# Nanobody variants against a Staphylococcus helix-turn-helix protein

The nanobody covers a surface of helices and loops on its target, a helix-turn-helix domain-containing protein from Staphylococcus. Leucines and a phenylalanine give this patch a hydrophobic character, with polar and charged residues alongside.

Target sequence: METLNNILATNIRVAMAKENISITKLHLITGVARSSITDYRKGAVKQINLANLNKIANALNTKVSSLFLEGDSNGTNNHTTNQSGS

Starting nanobody: QVQLQESGGGLVQPGGSLRLSCSASGSISSIIIMGWYRQALGKQRELVANIASDGRTSYIDSVKGRFTISRDNAKNMVYLQMNSLKPEDTAVYFCNALAADPGNEDGASQYWGQGTQVTVSS

Modelled complex:
């Protein structure tokens, strides 16, 4: 769980930065408590809440499964189509 | 509950190849992501690769270009094709799944296989 929590935390922080979504805005979009969002971002959760995580992923335009991939890590570059107005 | 069983480990020469298999059974519809971890003697267990149900993958840098994770959803199998093996790949390899527990709306749990030894030695 510790490794997956760290991957999840990193991916949530990166996705929030990419979408320019603050903790407050994410709370407003999803209804997930600010404290829970903070814990997810820090890798401090003891147990994953899948309903909350699904809401977070949807707000970040991604899937729950994507948050457990090291998705934009060094070997994968998929930026080429997102900037063209799709 | 999800049960995982690995196979395909063994002894291989440097530059050789092995294919690891992982069979998933039980509450498999609840699986969110599957992956392979490895643990070398005296070291911490490390992620090697993950795969989502839609086939998207990620890898640690040290195995990119040499290892390929894949899945067969019809058979509930996940594979790790390991090519160009090096002595530093020697480890026990564990299959892993993160799955939602049926009837537990708060939780996802990790499930582990027993591990399979891969030894790369001349």
């Amino acid at each position: 769980m510790e490794t997956l929590n760290n991957i999840l935390a990193t991916n949530i922080r990166v996705a929030m930065a990419k979408e320019n979504i603050s903790i407050t805005k994410l709370h407003l979009i999803t209804g997930v408590a600010r404290s829970s969002i903070t814990d997810y971002r820090k890798g401090a959760v003891k147990q994953i809440n899948l309903a909350n995580l699904n809401k977070i992923a949807n707000a970040l335009n991604t899937k729950v499964s994507s948050l457990f991939l090291e998705g934009d890590s060094n070997g994968t570059n998929n930026h080429t189509t997102n900037q063209s107005g799709s | 509950q999800v049960q995982l069983q690995e196979s395909g480990g063994g002894l291989v020469q440097p530059g050789g190849s092995l294919r690891l298999s992982c069979s998933a059974s039980g509450s498999i519809s609840s699986i969110i992501i599957m992956g392979w971890y490895r643990q070398a003697l005296g070291k911490q267990r490390e992620l090697v690769a993950n795969i989502a149900s839609d086939g998207r993958t990620s890898y640690i840098d040290s195995v990119k270009g040499r290892f390929t994770i894949s899945r067969d959803n019809a058979k509930n199998m996940v594979y790790l094709q390991m090519n160009s093996l090096k002595p530093e790949d020697t480890a026990v390899y564990f299959c892993n799944a993160l799955a939602a527990d049926p009837g537990n709306e708060d939780g996802a749990s990790q499930y582990w296989g027993q591990g399979t030894q891969v030894t790369v030695s001349s």

All structures here are predicted, and the effect of each change is inferred from the computed interface rather than measured. Numbering is sequential along each chain, not by an antibody scheme.

At the start, binder I32 and I33 in CDR1 and L98 in CDR3 gather around target F68. CDR2 lies along target K63 to E70, while CDR3 also reaches target M1, L4, I48 and L50. Each variant is built on the template, the best design so far.

## 1. Position 50

Changing N to E at position 50 makes the modelled interaction much weaker. In the template, this CDR2 asparagine hydrogen-bonds to the backbone of target F68, whereas the variant cannot be placed reliably. Glutamate's side chain cannot donate a hydrogen bond, which may matter here.

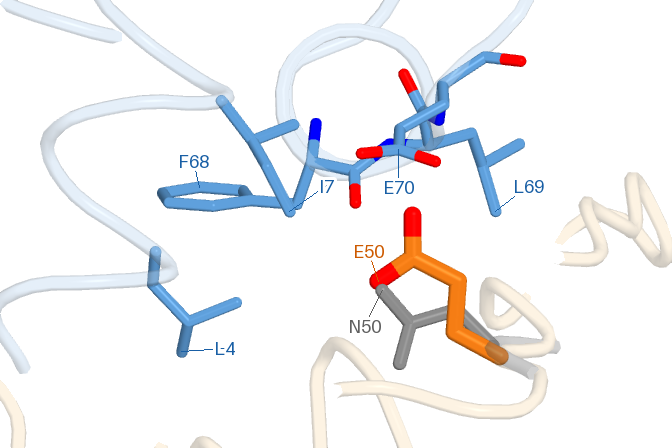
N to E at position 50, overlaid on the template's pose, with the old side chain gray, the new one orange, and target residues including F68, L69 and E70 blue. Here and below, any dashes link polar atoms that lie close in one sampled model; a bond that most other predictions lack is treated as absent in the text.

## 2. Positions 50, 51, 59 and 110

This variant combines N to F at position 50, I to Y at 51, Y to K at 59 and Q to R at 110. Predicted affinity is far lower, and no convincing complex forms. Binder N50's backbone bond and Q110's packing against target M1 and L4 are both at stake, but no single cause can be identified.

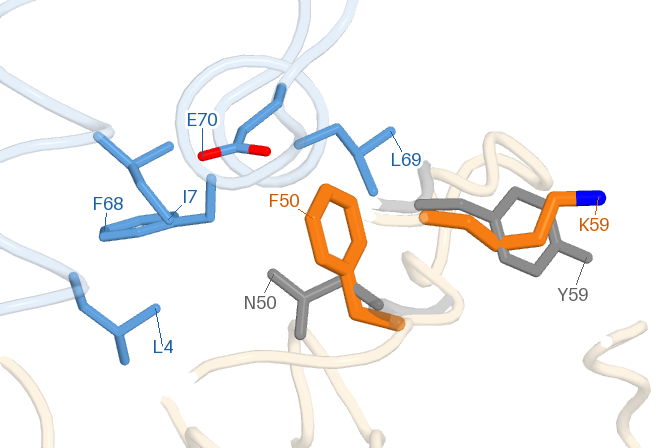
N to F at position 50 and Y to K at 59, overlaid on the template's pose near target F68, L69 and E70.

## 3. Positions 32, 50, 56 and 107

With I to H at position 32, N to L at 50, R to N at 56 and G to Y at 107, computed binding goes down. The binder shifts, losing its hydrogen bonds to target F68 and S66 and the salt bridge from its D54 to target K63. The new tyrosine bonds to target N49, apparently without making up the difference.

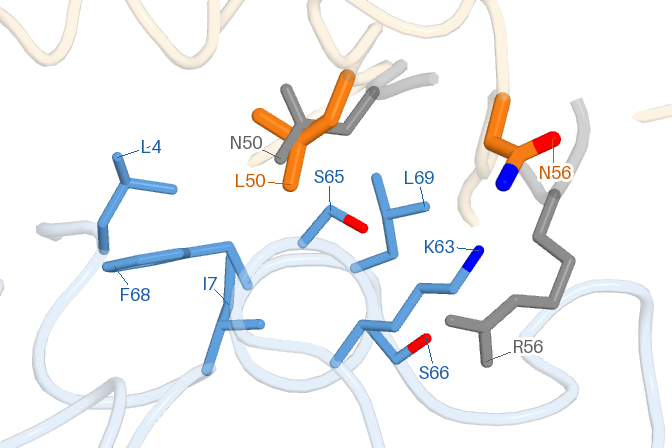
R to N at position 56 and N to L at 50, with target K63, S66, F68 and L69.

## 4. Positions 56, 57, 58 and 106

The changes are R to T at position 56, T to Y at 57, S to F at 58 and D to H at 106. The variant is predicted to bind more weakly. In an altered pose, binder H106 gains a backbone bond with target L50, but CDR2 gives up hydrogen bonds to target S66 and E70, possibly the greater cost.

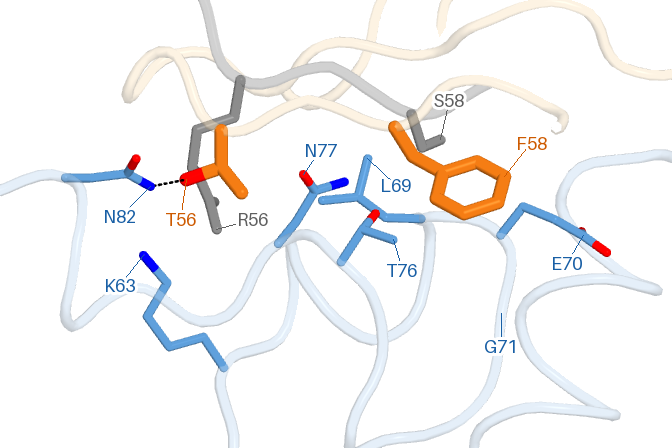
R to T at position 56 and S to F at 58, with target L69, E70 and N77.

## 5. Position 57

T to I at position 57 lowers predicted affinity. Both residues only graze target L69, and isoleucine also brushes target N78. These faint contacts do not explain the decline.

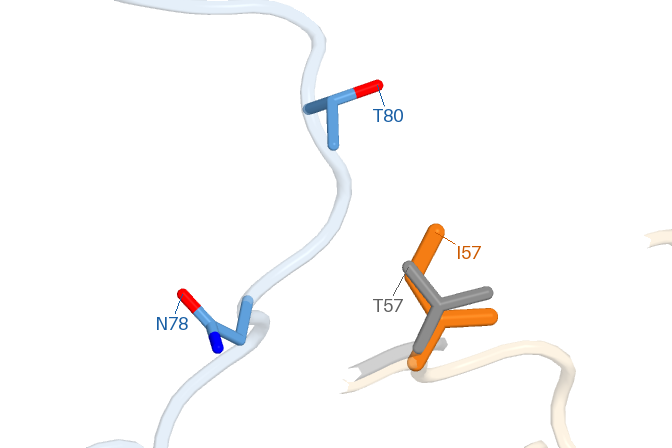
T to I at position 57 near target N78 and T80, with the template overlaid on the new pose.

## 6. Position 58

After S to D at position 58, the modelled interaction gets weaker. Aspartate keeps serine's packing against target L69 and E70 and its bond to the latter's backbone. However, it brings a negative charge close to that glutamate, so repulsion is a likely cause. Binder Y37 and Q110 also lose their contacts with target T3 and M1, respectively.

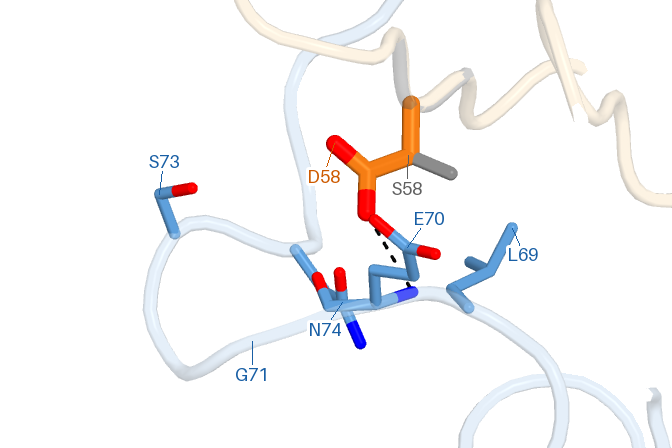
S to D at position 58 beside target L69 and E70, with the template overlaid on the new pose.

## 7. Positions 33, 50, 56 and 106

Here I to E at position 33 joins N to M at 50, R to Y at 56 and D to E at 106. Computed binding falls sharply, leaving no dependable pose to inspect. Placing a charge where binder I33 meets target F68 and L69 is plausibly costly, as is removing the binder's N50 amide.

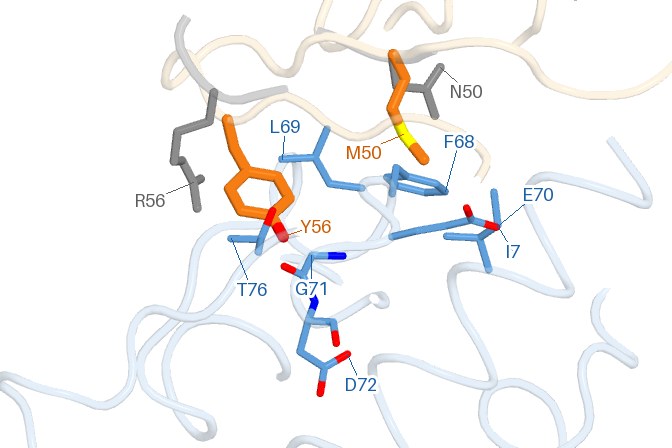
R to Y at position 56 and N to M at 50, overlaid on the template's pose near target F68, L69 and E70.

## 8. Position 107

G to I at position 107 raises predicted affinity. The CDR3 glycine hardly reaches target Q47, I48 and L50, whereas isoleucine rests against target Q47. Even a polar residue such as glutamine offers methylene groups for packing, which may explain the gain. This variant becomes the template.

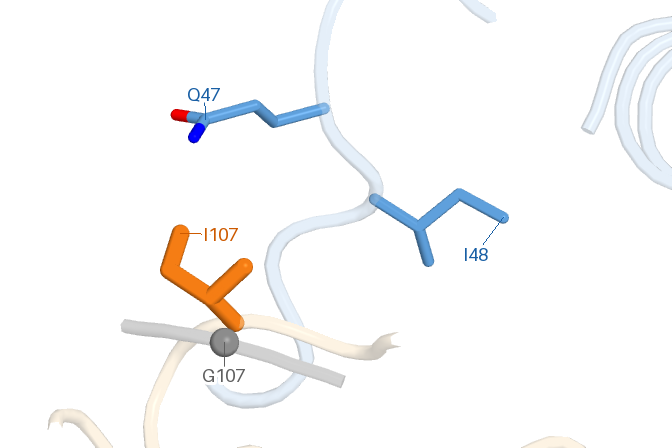
G to I at position 107 beside target Q47 and I48, with the earlier binder overlaid on the new pose.

## 9. Position 57

With T to A at position 57, the modelled interaction gets stronger. Threonine only skims target L69 and S73, while alanine's backbone hydrogen-bonds to target S73. A smaller side chain may let the main chain approach, consistent with the decline seen for isoleucine. The change is carried forward.

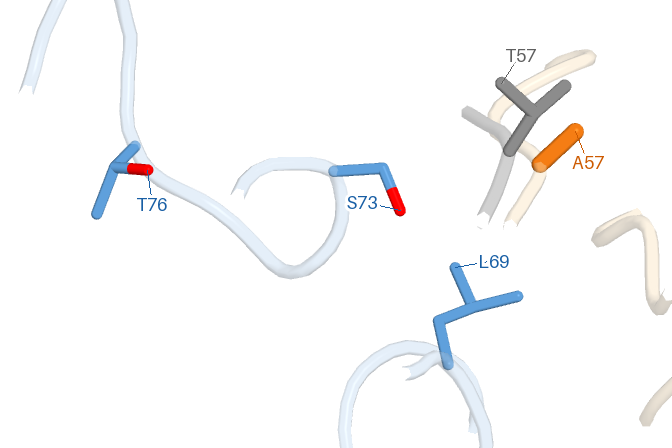
T to A at position 57, with target L69, S73 and T76.

## 10. Positions 33, 58, 106 and 107

This variant carries I to L at position 33, S to A at 58, D to Y at 106 and I to W at 107. It is predicted to bind more weakly. The aromatics add packing against target I48, N49 and A51, and leucine keeps isoleucine's partners. Those gains may be outweighed as position 58 releases target E70 and binder I32 leaves target F68.

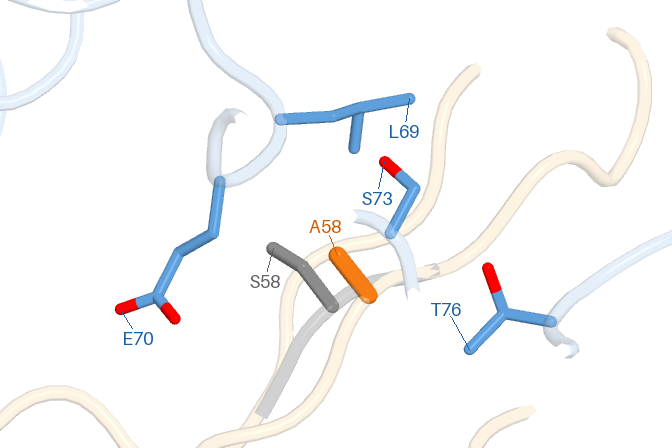
S to A at position 58, with target L69, E70 and S73.

## 11. Position 33

Changing I to W at position 33 sends computed binding steeply down. Isoleucine sits against target F68 and L69, but with tryptophan the binder finds no reliable placement. The indole is probably too bulky, suggesting that shape matters here as well as hydrophobicity.

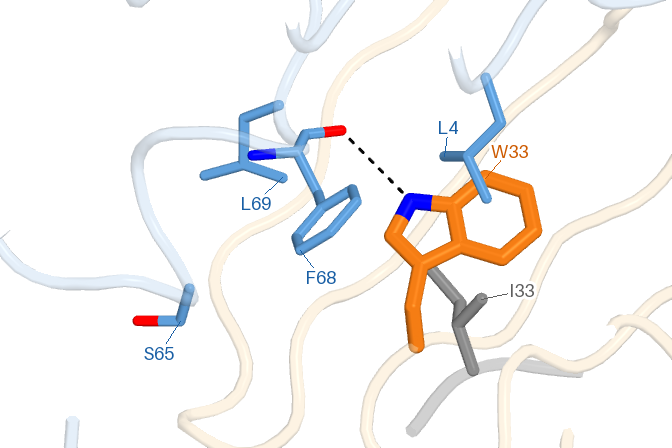
I to W at position 33, with target S65, F68 and L69.

## 12. Positions 50, 56, 58 and 98

N to S at position 50, R to G at 56, S to Y at 58 and L to M at 98 together give a much lower predicted affinity. The pose moves, and the shortened residues at 50 and 56 no longer bond to target F68 and S66. Tyrosine bonds to target E70 and methionine still meets target L4 and F68, so the shortening is a reasonable but unproven explanation.

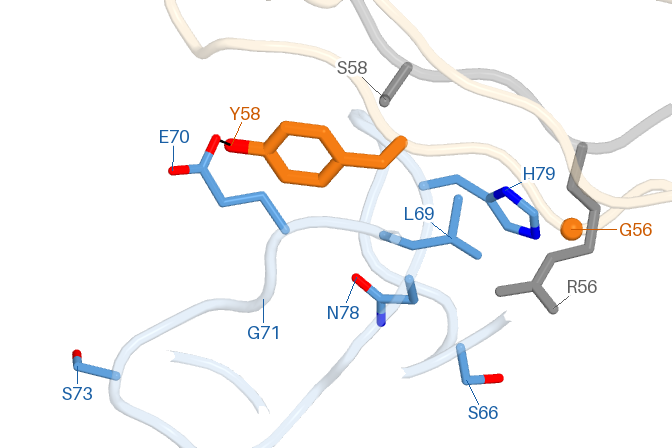
S to Y at position 58 and R to G at 56, with target S66, L69 and E70.

## 13. Position 98

The change of L to P at position 98 greatly weakens the modelled interaction. Leucine contacts target M1, L4 and F68 in the template, while the variant's placement is uncertain. Proline has less reach and lacks a backbone NH, so it may disturb both this packing and the base of CDR3.

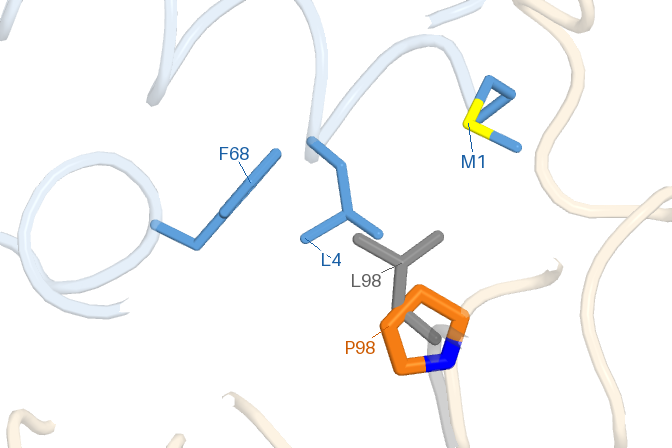
L to P at position 98, overlaid on the template's pose beside target M1, L4 and F68.

## 14. Position 106

D to N at position 106 leaves predicted affinity essentially unchanged. Both residues bond to target L50 backbone to backbone, an interaction that should depend little on side-chain charge. The template keeps aspartate.

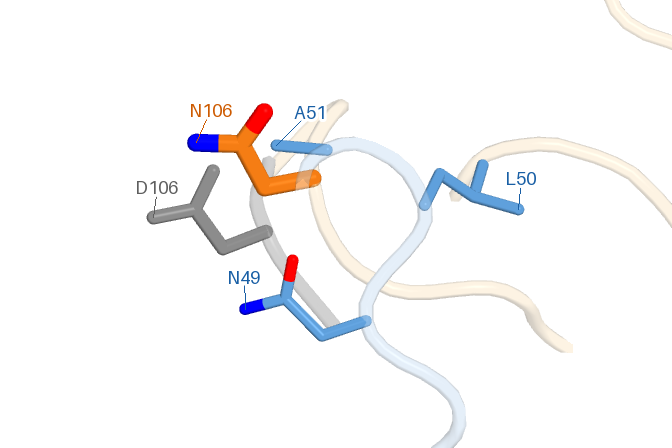
D to N at position 106, with target N49, L50 and A51.

## 15. Positions 50, 58, 100 and 107

Combining N to L at position 50, S to M at 58, A to I at 100 and I to F at 107 makes computed binding drop far below the template's. The shifted binder adds packing, including against target I7 and L50, but loses its bonds to the backbone of target F68 and E70 and its salt bridge to target K63. Extra hydrophobic contact seems a poor substitute for these polar links.

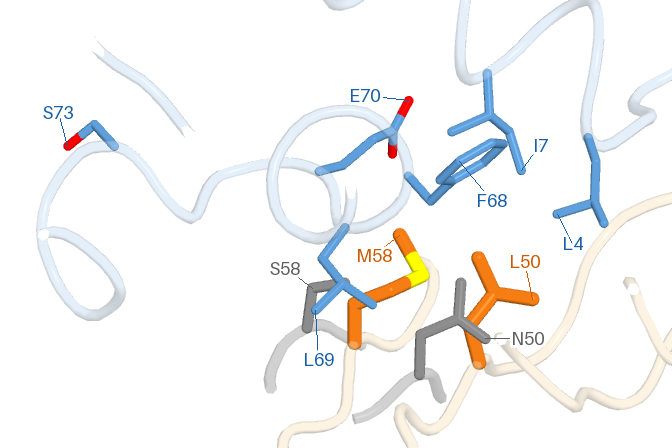
S to M at position 58 and N to L at 50, with target L4, F68, L69 and E70.

## 16. Positions 58, 101, 103 and 106

The changes are S to G at position 58, D to T at 101, G to E at 103 and D to N at 106. The variant is predicted to bind more tightly and becomes the template.

Glycine gives up serine's bond to the backbone of target E70, but binder N50 now makes such a bond and also contacts target L69, while binder L47 meets target E70. Removing the side chain may make room for these neighbors. Binder N106 adds packing against target A51, although this change is neutral alone. Positions 101 and 103 have no consistent target contact before or after, and binder I32 and Q110 lose target F68 and M1, respectively. The gain can only be assigned to the combination.

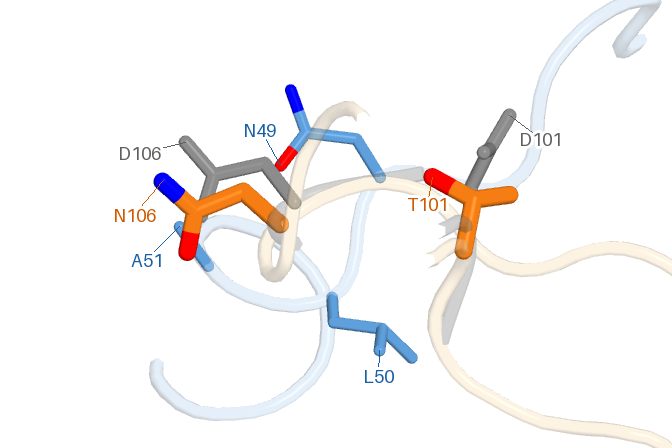
D to N at position 106 and D to T at 101, with target N49, L50 and A51.

## The resulting design

Variant 16 is the best overall, with a confidently modelled interface and far higher predicted affinity than the start. It carries A57, G58, T101, E103, N106 and I107.

Final sequence: QVQLQESGGGLVQPGGSLRLSCSASGSISSIIIMGWYRQALGKQRELVANIASDGRAGYIDSVKGRFTISRDNAKNMVYLQMNSLKPEDTAVYFCNALAATPENENIASQYWGQGTQVTVSS

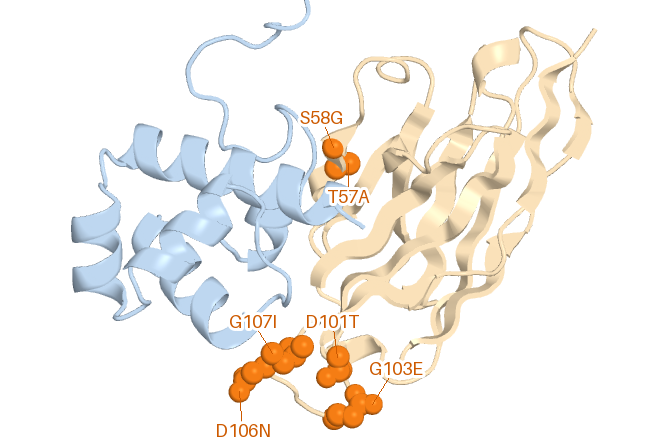
The final complex, with the target pale blue, the binder pale orange and side chains that differ from the start as orange spheres.

## What this target wants from a binder

The predictions favor medium-sized aliphatic side chains at binder positions 33 and 98, covering target L4, F68 and L69. Beside them, they favor polar links from CDR2: N50 to the backbone of target F68 and E70, D54 to target K63, and R56 to target S66. Every variant replacing binder N50 or R56 has lower predicted affinity, though only N to E at position 50 is tested alone.

The models also prefer a small residue at 57 and isoleucine at 107 against target Q47. Position 106 bonds through its backbone and accepts aspartate or asparagine, while glycine at 58 is supported only in combination. The predictions argue against negative charge at 50 or 58, tryptophan at 33, proline at 98, and added bulk that comes at the expense of CDR2's hydrogen bonds.